The target is a PIN domain-containing protein from Moraxellaceae, with the sequence: MVKRYLLDTHILLWYYTEPEKLSKTAIDILTNDDNQIYVSSASVWGMATKHRKGKLGKAQKILENFETLMIDADFKPLSVNWRHAKLSGEYALNHADPFDRMLVAQTQIEQLILISCDDEINAFPIDVIW

The starting binder is a 78-residue miniprotein: SEKEHKQKVYNLNKRTLSYLQRQYPLLQQKIARNKAAAGGGGDPVLQAQVERDERALVGRKEMIEDPQRAIAAAEAAQ

A model of the two together, with the target as the first chain:
């Protein structure tokens, strides 16, 4: 069965910089050609923002080669729309990272499975795998 | 198993390396062509693209060298 997944931002980063940090489950999913893997514009926005602030030093090479890397891995870019933005802002849970809230909203609305090792995301009403 | 996980990481590093090694000279050629076309100094859009592509090339070289080291380390441990 074809399943549709969304990457947490760190999973995208590790895929190209430290793939040994990926779980066995994550690698199995990411290397199975039958799966559809999405990367959100929110992850791109979050990486660029954090890198400009002096964090995520390895993000620059991914940002500078983004299109080539999406083709390499057959990852599908996922745009943010107004419904994503509205739901992201509406969650009652007080989660500090607006980029992660956006990923959660997109996962829920687009009926995806989020690949993430972040335990705080488990409180949201979405399917998470690691 | 841990052995299966390490093998999948190794295979992923090999696949990524192979792809980027093919793409590296293509970007070098694109940069060279666009520098020649912009050499008169009158095309700021093209010059900006050259500068972006030069940054991408630096990043692409690092992304080749990292998996090369990981592959070499994995083979040495066998």
């Amino acid at each position: 069965m074809v399943k549709r997944y969304l990457l947490d931002t760190h999973i995208l980063l590790w895929y190209y910089t430290e793939p040994e940090k990926l779980s066995k489950t994550a690698i199995d999913i990411l290397t199975n050609d039958d799966n559809q893997i999405y990367v959100s514009s929110a992850s791109v926005w979050g990486m660029a923002t954090k890198h400009r602030k002096g964090k995520l030093g390895k993000a620059q090479k991914i940002l500078e080669n983004f299109e080539t890397l999406m083709i390499d891995a057959d990852f599908k870019p996922l745009s943010v729309n107004w419904r994503h933005a509205k739901l992201s802002g509406e969650y009652a849970l007080n989660h500090a990272d607006p980029f992660d809230r956006m990923l959660v909203a997109q996962t829920q609305i687009e009926q995806l499975i989020l690949i993430s090792c972040d335990d705080e995301i488990n409180a949201f009403p979405i399917d998470v795998i690691w | 198993s841990e052995k299966e996980h390490k093998q999948k990481v190794y295979n992923l590093n090999k696949r990524t390396l192979s792809y980027l090694q093919r793409q590296y000279p293509l970007l070098q050629q694109k940069i060279a062509r666009n520098k020649a076309a912009a050499g008169g100094g009158g095309d700021p859009v093209l010059q900006a693209q050259v500068e972006r592509d030069e940054r991408a090339l630096v990043g692409r070289k690092e992304m080749i060298e990292d998996p090369q080291r990981a592959i070499a380390a994995a083979e040495a441990a066998q």

PIN domains are best known as RNA-cutting enzymes. The site is mostly helical: Y15, Y16, P19, E20, K24, I27, D28 and T31 along one stretch, with L22 and S23 in a loop, and K61, E64, N65, T68, L69, I71 and D72 along another. It mixes greasy and aromatic patches with both charges.

The binder meets it with two helices. On helix 1, H5, K8, V9, L12, R15, T16 and Y19 make the main contacts; on helix 2, R55, A56, R60, M63 and D66 do. Everything below, poses and binding changes alike, is computed by a model that scores predicted interfaces; nothing has been measured in a lab. Each step alters the best design so far, called the baseline.

What if the start of helix 1 swaps a histidine for a tyrosine? This step makes H5->Y/S1->D. H5 hydrogen-bonds to the backbone of target L22 and packs on K24 and I27, while S1 only grazes K24. Predicted affinity is essentially unchanged, and the baseline stays. Y5 keeps the old contacts and adds a hydrogen bond to the backbone of target E20. Both side chains are aromatic and can hydrogen-bond, which may be why they look interchangeable here.

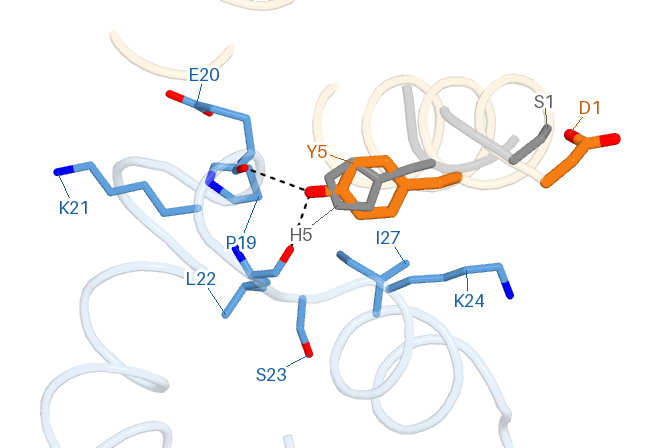
Close-up of H5->Y and S1->D, with the old side chains in gray, the new ones in orange and target residues including E20, L22, K24 and I27 in blue. These views use one predicted model apiece and draw its polar contacts as dashes; the text goes by what most predictions agree on, which may be fewer bonds.

Is there room for more bulk on both helices? The changes are V9->I/A56->L. V9 packs on target P19 and E20; A56 packs on E64 and makes a hydrogen bond from its own backbone to N65. The pair is predicted to bind far more weakly, so the baseline stays. The model offers no trustworthy pose, so there are no new contacts to read. Both new side chains are larger, and crowding is possible, but the step can't say at which position.

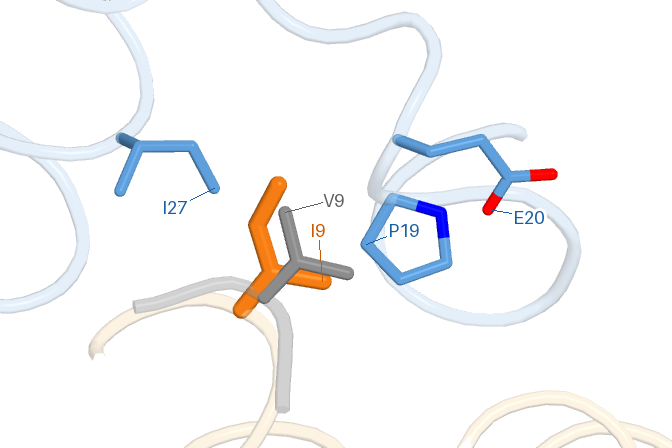
Close-up of V9->I beside target residues P19, E20 and I27.

Does K8 need to be a lysine? This step tries K8->H/S1->A. K8 packs on target I27 and forms a salt bridge with D28; S1 has only a slight contact with K24. Predicted affinity falls steeply, and the baseline is kept. No dependable pose comes back. Histidine is shorter than lysine and often uncharged, so a weakened pairing with D28 is a plausible cause, though S1->A came along too.

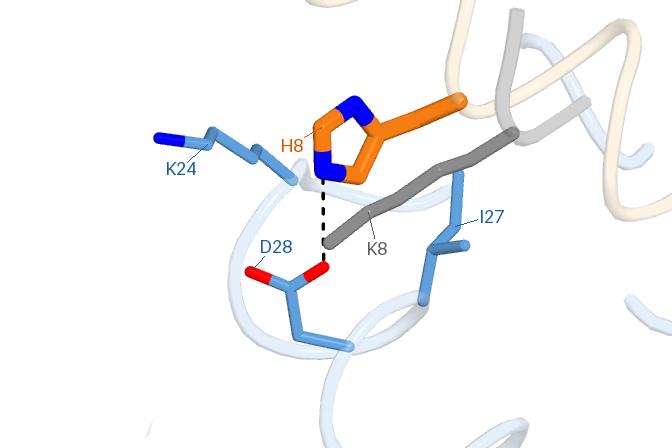
Close-up of K8->H beside target residues K24, I27 and D28.

What happens if the charge at position 15 is reversed? The changes are R15->E/E4->P. R15 hydrogen-bonds to target Y15 and forms a salt bridge with D72, while E4 has no steady contact. The double change is expected to hurt badly, and the baseline holds. The pose is too uncertain to interpret. A glutamate would bring negative charge towards D72, which probably counts against it, but a proline within a helix is a risk of its own.

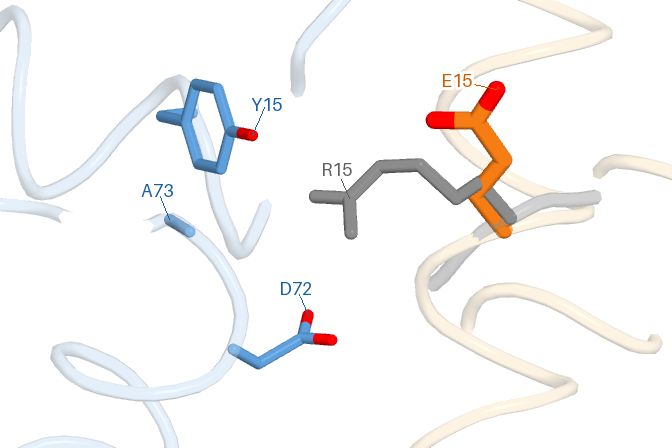
Close-up of R15->E beside target residues Y15, D72 and A73.

Can the contacts with target Y15 and K61 be remade together? This step makes L12->A/E62->D/D66->K. L12 packs on Y15, E62 brushes K61, and D66 forms a salt bridge with K61. The result is a large predicted loss, so nothing carries forward. Again the model has no firm placement for the variant. K66 would set one positive charge near another, a likely problem, but the three changes can't be separated.

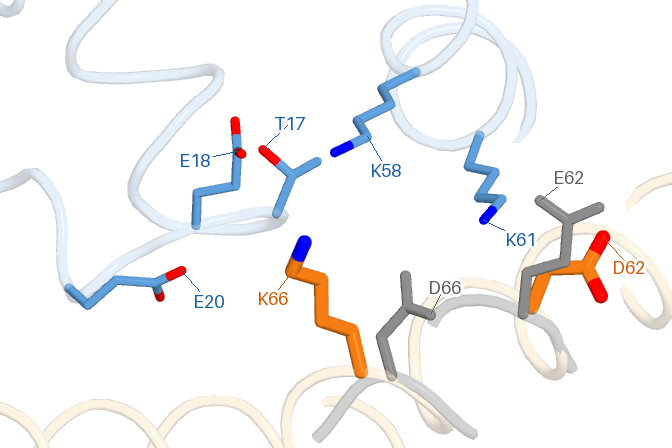
Close-up of D66->K and E62->D beside target residues including E20, K58 and K61.

How about an aromatic residue in the middle of helix 2? The changes are M63->F/D66->E/R52->H. M63 packs on target Y16, K61 and L69, D66 pairs with K61, and R52 lightly touches E64. Predicted affinity drops sharply, and the baseline remains. With no reliable pose, the contacts offer no explanation. D66->E at least preserves the negative charge, so charge alone gives no reason to blame it.

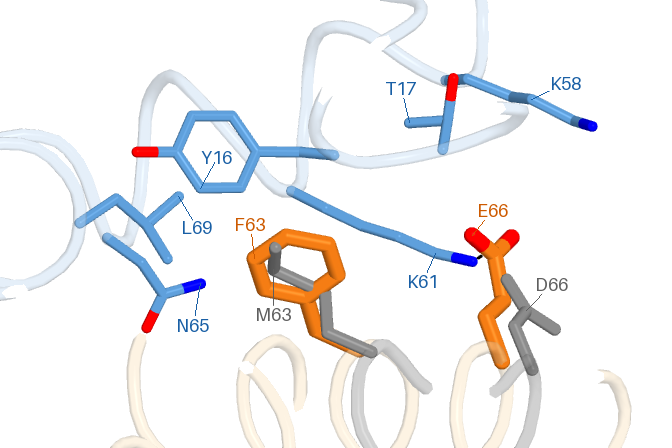
Close-up of M63->F and D66->E beside target residues including Y16, K61, N65 and L69.

What does a single methyl group do at position 59? The only change is G59->A, on helix 2, where the glycine just grazes target K61 and N65. The variant is predicted to bind much more weakly, and the baseline stays. The model can't place it with confidence, and nothing in the contacts explains so large an effect from so small a change.

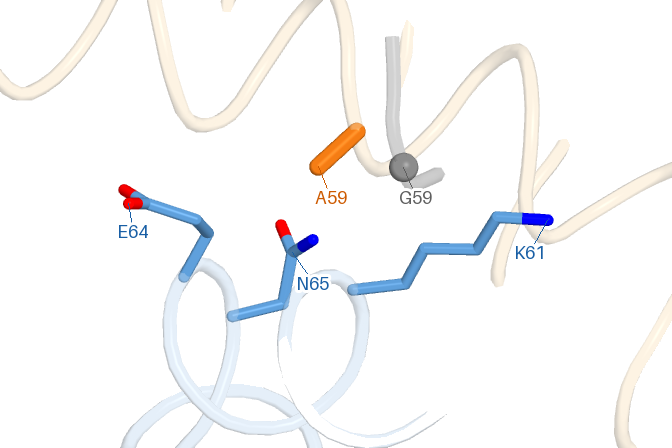
Close-up of G59->A beside target residues K61, E64 and N65.

Does trimming L20 matter? L20->V is made alone; the leucine on helix 1 makes only slight contact with target L69. Predicted affinity decreases, though less drastically than in the collapses above, and the baseline stays. V20 still grazes L69, while the neighbors shift: T16 no longer packs on target Y16, nor Y19 on T68, though L12 gains I27. Valine is smaller than leucine, so a slightly looser fit is one possible reason.

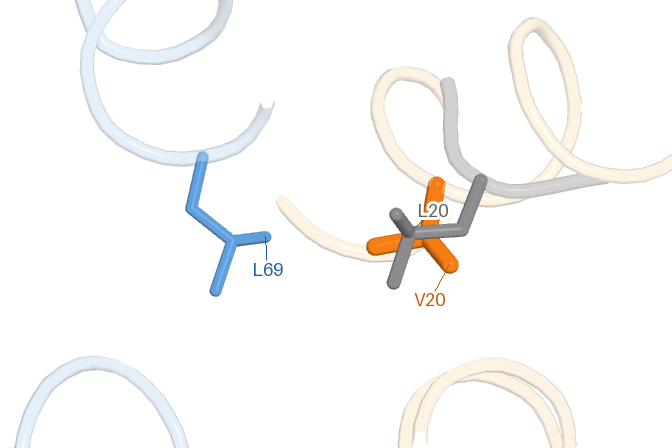
Close-up of L20->V beside target residue L69.

Could two arginines find partners along helix 1? This step makes N13->R/T16->R. N13 barely reaches target P19, and T16 packs on target Y16. Predicted affinity rises, and the pair becomes the new baseline. R13 packs on P19 and forms a salt bridge with E20. R16 packs on target Y15 and Y16 and hydrogen-bonds to the backbone of Y15. Opposite charges meeting at E20 probably help, though the step doesn't divide the credit.

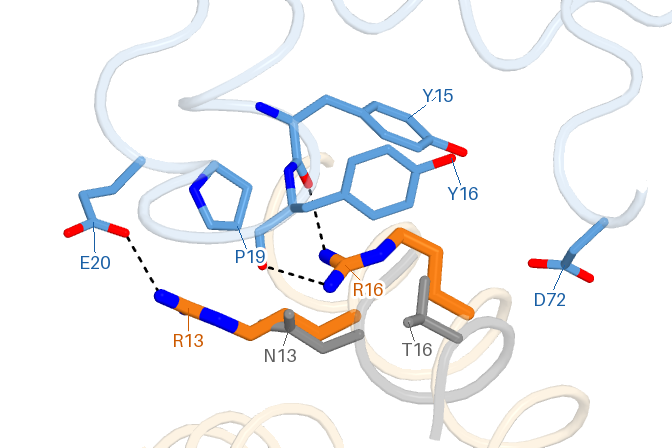
Close-up of T16->R and N13->R beside target residues including Y15, Y16, P19 and E20.

Would an acid do at position 12? The changes are L12->E/R55->K, on the new baseline. L12 packs on target Y15, and R55 forms a salt bridge with E64. A large predicted loss follows, and the baseline stays. There is no pose worth reading. R55->K keeps its charge, whereas L12->E gives up a greasy side chain for a charged one, making it the likelier culprit, though not a proven one.

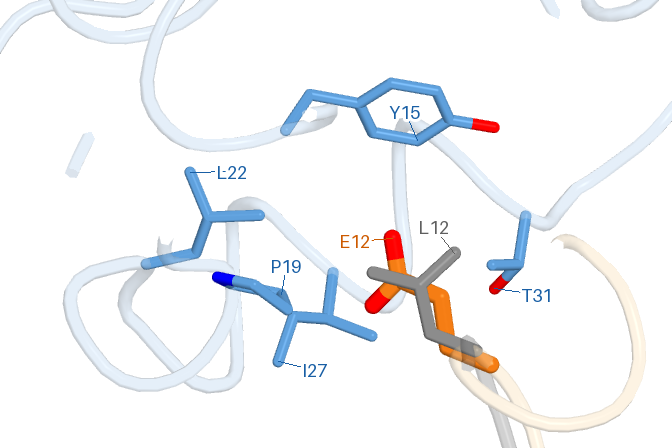
Close-up of L12->E, with the variant laid onto the earlier design's pose, beside target residues including Y15, I27 and T31.

Can a tyrosine stand in for the new arginine? R16->Y is tested by itself, replacing the side chain that packs on target Y15 and Y16 and hydrogen-bonds to the backbone of Y15. It is predicted to bind far more weakly, so R16 stays. The binder's Y16 keeps just a hydrogen bond to the backbone of target Y16, and K8 loses packing on K24 and D28. Tyrosine lacks arginine's positive charge and length, which probably limits its reach.

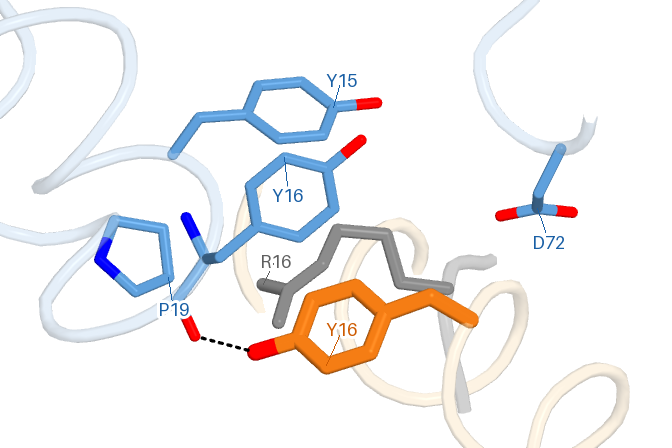
Close-up of R16->Y beside target residues Y15, Y16, P19 and D72.

Does G59->A behave the same way on the current baseline? It is again the only change, and the glycine still just grazes target K61 and N65. This time there is a predicted gain, and A59 joins the baseline. It packs on K61 and E64, and R15 pairs with D72, while E4 gives up its contacts with K24. Alanine's methyl offers a surface that glycine lacks, which likely accounts for the packing. Why the same change fared so differently earlier is unclear, but the surroundings evidently matter.

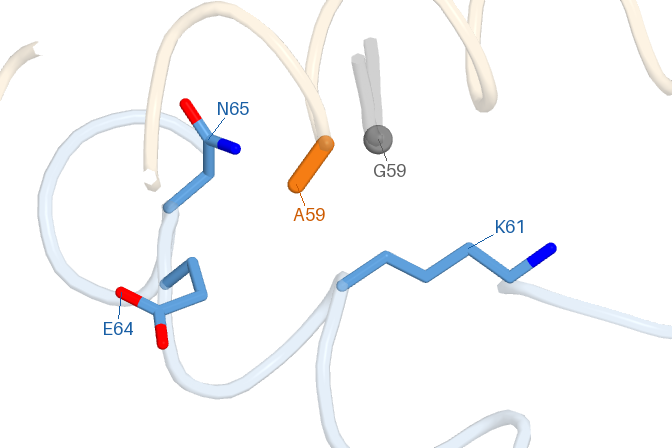
Close-up of G59->A beside target residues K61, E64 and N65.

Can helix 2 trade a hydrogen-bonding arginine for a greasy side chain? The changes are R60->M/D66->E/P67->L. R60 packs on target N65 and hydrogen-bonds to N65 and T68, D66 pairs with K61, and P67 has no steady contact. The trio is predicted to bind more tightly and becomes the baseline. M60 keeps the packing on N65 but not the hydrogen bonds; E66 retains the salt bridge and also packs on K61. Glutamate's extra length may help there, but the gain belongs to all three together.

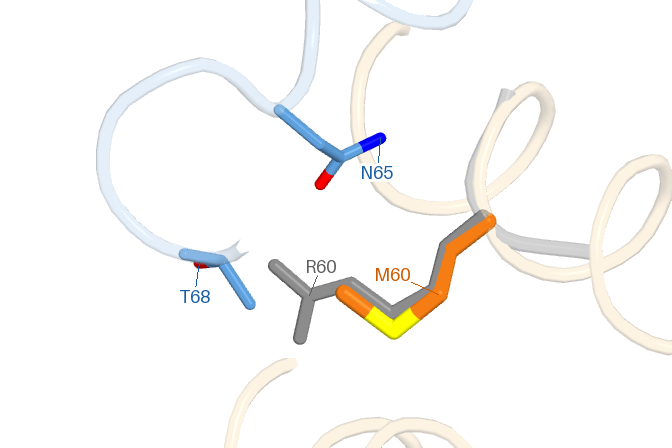
Close-up of R60->M beside target residues N65 and T68.

What if three contact positions are recast at once? This step tries H5->R/Y19->H/A56->H. H5 packs on target E20, K24 and I27 and hydrogen-bonds to the backbone of L22; Y19 packs on T68 and D72; A56 makes its backbone hydrogen bond to N65. Predicted affinity falls heavily, and the baseline stays. R5 loses I27 and L22, H19 has no steady contact, and H56 reaches T68 and D72 instead. Losing the larger aromatic at 19 may contribute, but the blame is shared.

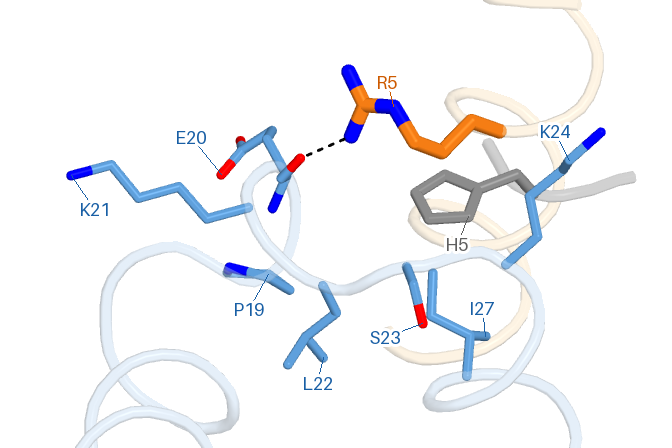
Close-up of H5->R beside target residues including E20, L22, K24 and I27.

Would a polar residue suit position 20? L20->N is the sole change; the leucine lightly touches target T68 and L69. It is expected to hurt severely, and the baseline is retained. N20 grazes D72 instead, Y19 loses its packing on T68, and R16 loses its hydrogen bond to the backbone of Y15. Asparagine is polar where leucine is greasy, a plausible reason for the poor fit.

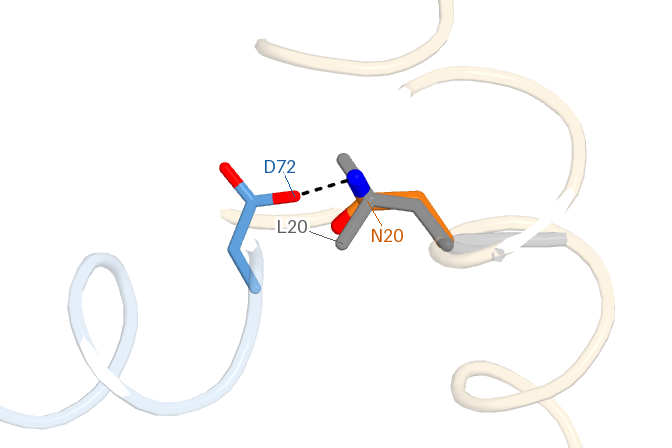
Close-up of L20->N beside target residue D72, with the old binder laid onto the new pose.

How much rests on R13? R13->N, made alone, replaces an arginine that packs on target P19 and forms a salt bridge with E20. Predicted affinity plunges, so R13 is kept. N13 only brushes P19, and H5 no longer packs on I27. Asparagine is uncharged and shorter, so the missing pairing with E20 is the likely cause.

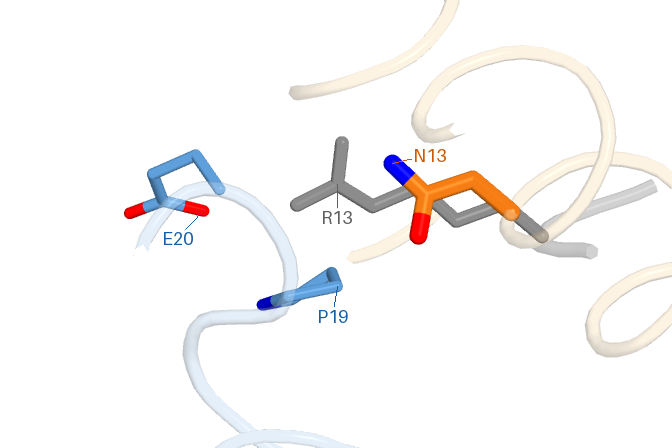
Close-up of R13->N beside target residues P19 and E20.

Can aromatic side chains serve on both helices if V9 shrinks? The changes are V9->A/R16->Y/A56->F. V9 packs on target P19, R16 engages Y15 and Y16, and A56 has its backbone hydrogen bond to N65. The result is another large predicted loss, and the baseline stands. A9 still packs on P19 and also on E20, but the binder's Y16 touches only target Y16, F56 just grazes E64, and R55 loses its salt bridge with E64. The loss of positive charge at 16 fits the result, without clearing the other two.

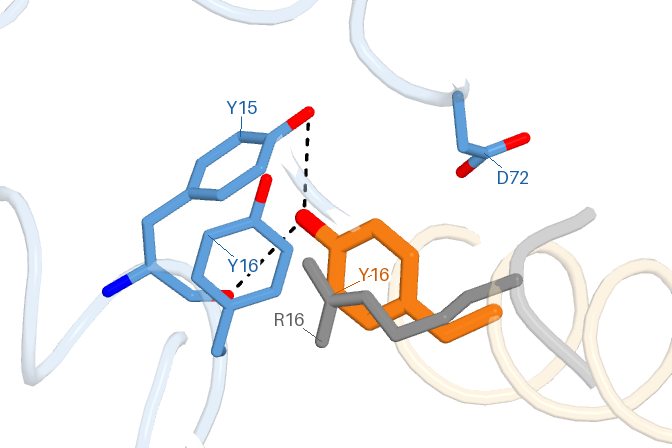
Close-up of R16->Y beside target residues Y15, Y16 and D72.

What if the chemistry at 12 and 16 is exchanged for its opposite? This step makes L12->E/R16->L/A59->I. L12 packs on target Y15, R16 packs on Y15 and Y16 and hydrogen-bonds to the backbone of Y15, and A59 packs on K61 and E64. Predicted affinity falls far, and the baseline remains. The binder settles in a different pose: E12 packs on K24 but lies near D28, L16 packs on I27, and I59 packs on K61, N65 and L69. Like charges at E12 and D28 probably count against it.

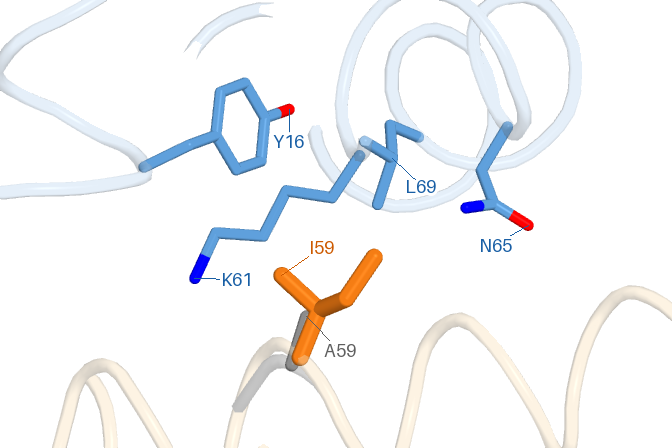
Close-up of A59->I beside target residues Y16, K61, N65 and L69, with the old binder laid onto the new pose.

Do gentler swaps fare differently at three contact positions? The changes are L12->M/Y19->N/A56->S. L12 packs on target Y15, Y19 on T68 and D72, and A56 makes its backbone hydrogen bond to N65. The trio is predicted to bind much more weakly, so the baseline stays. M12 actually packs on more residues, namely Y15, P19 and T31, but N19 barely meets D72 and S56 has no steady contact. Asparagine is smaller and not aromatic, a likely part of the loss.

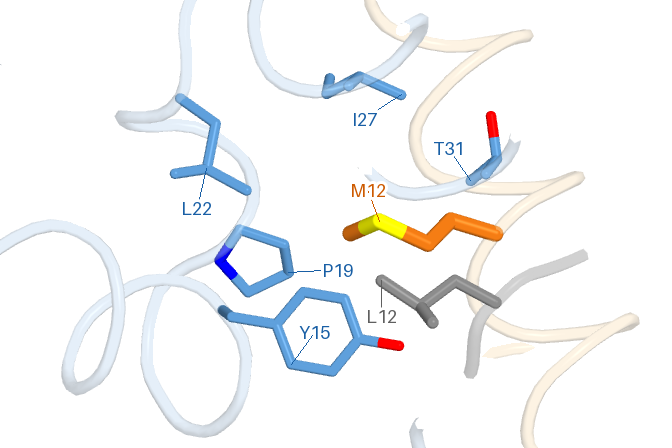
Close-up of L12->M beside target residues including Y15, P19, I27 and T31.

The best design is therefore the one carrying N13->R/T16->R, G59->A and R60->M/D66->E/P67->L, with a predicted affinity far above the start: SEKEHKQKVYNLRKRRLSYLQRQYPLLQQKIARNKAAAGGGGDPVLQAQVERDERALVAMKEMIEELQRAIAAAEAAQ

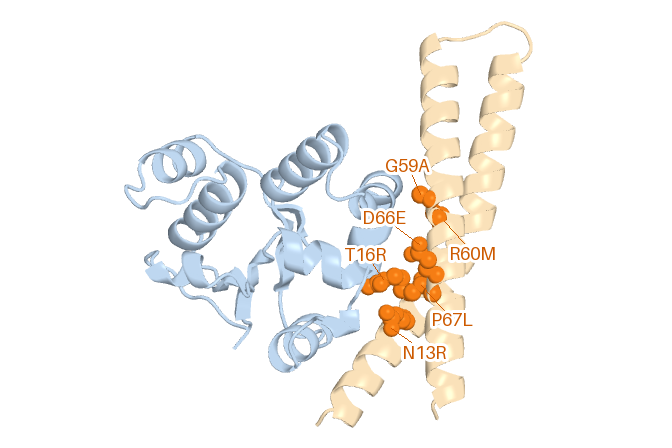
The whole final complex, with the target in pale blue, the binder in pale orange and the side chains that differ from the start as orange spheres.

What does this target want from a binder? On helix 1, the predictions favor positive charge facing its acids. R13 opposite E20 is the clearest case, since R13->N alone costs a great deal. R16, lying over Y15 and Y16, is also well supported: tyrosine fails there alone, and tyrosine and leucine fail in company. K8 near D28 and R15 near D72 follow the same logic, but were only tested alongside other changes.

Between those charges, the predictions favor leucine at 20, where both valine and asparagine lose ground alone. Leucine at 12 and tyrosine at 19 look worth keeping, though every test of them was mixed. Position 5 accepts histidine or tyrosine.

On helix 2, an acid at 66 suits K61, and small A59 works in the improved background. A56 is best left alone for now, as every step replacing it fell, always with other changes present. M60 belongs to a winning trio, so its own share is unknown.

What to avoid, then, is acid near D28 or D72, lysine facing K61, and short or neutral stand-ins for the arginines at 13 and 16. It also pays to retest a failed change once its surroundings have moved on, as G59->A shows.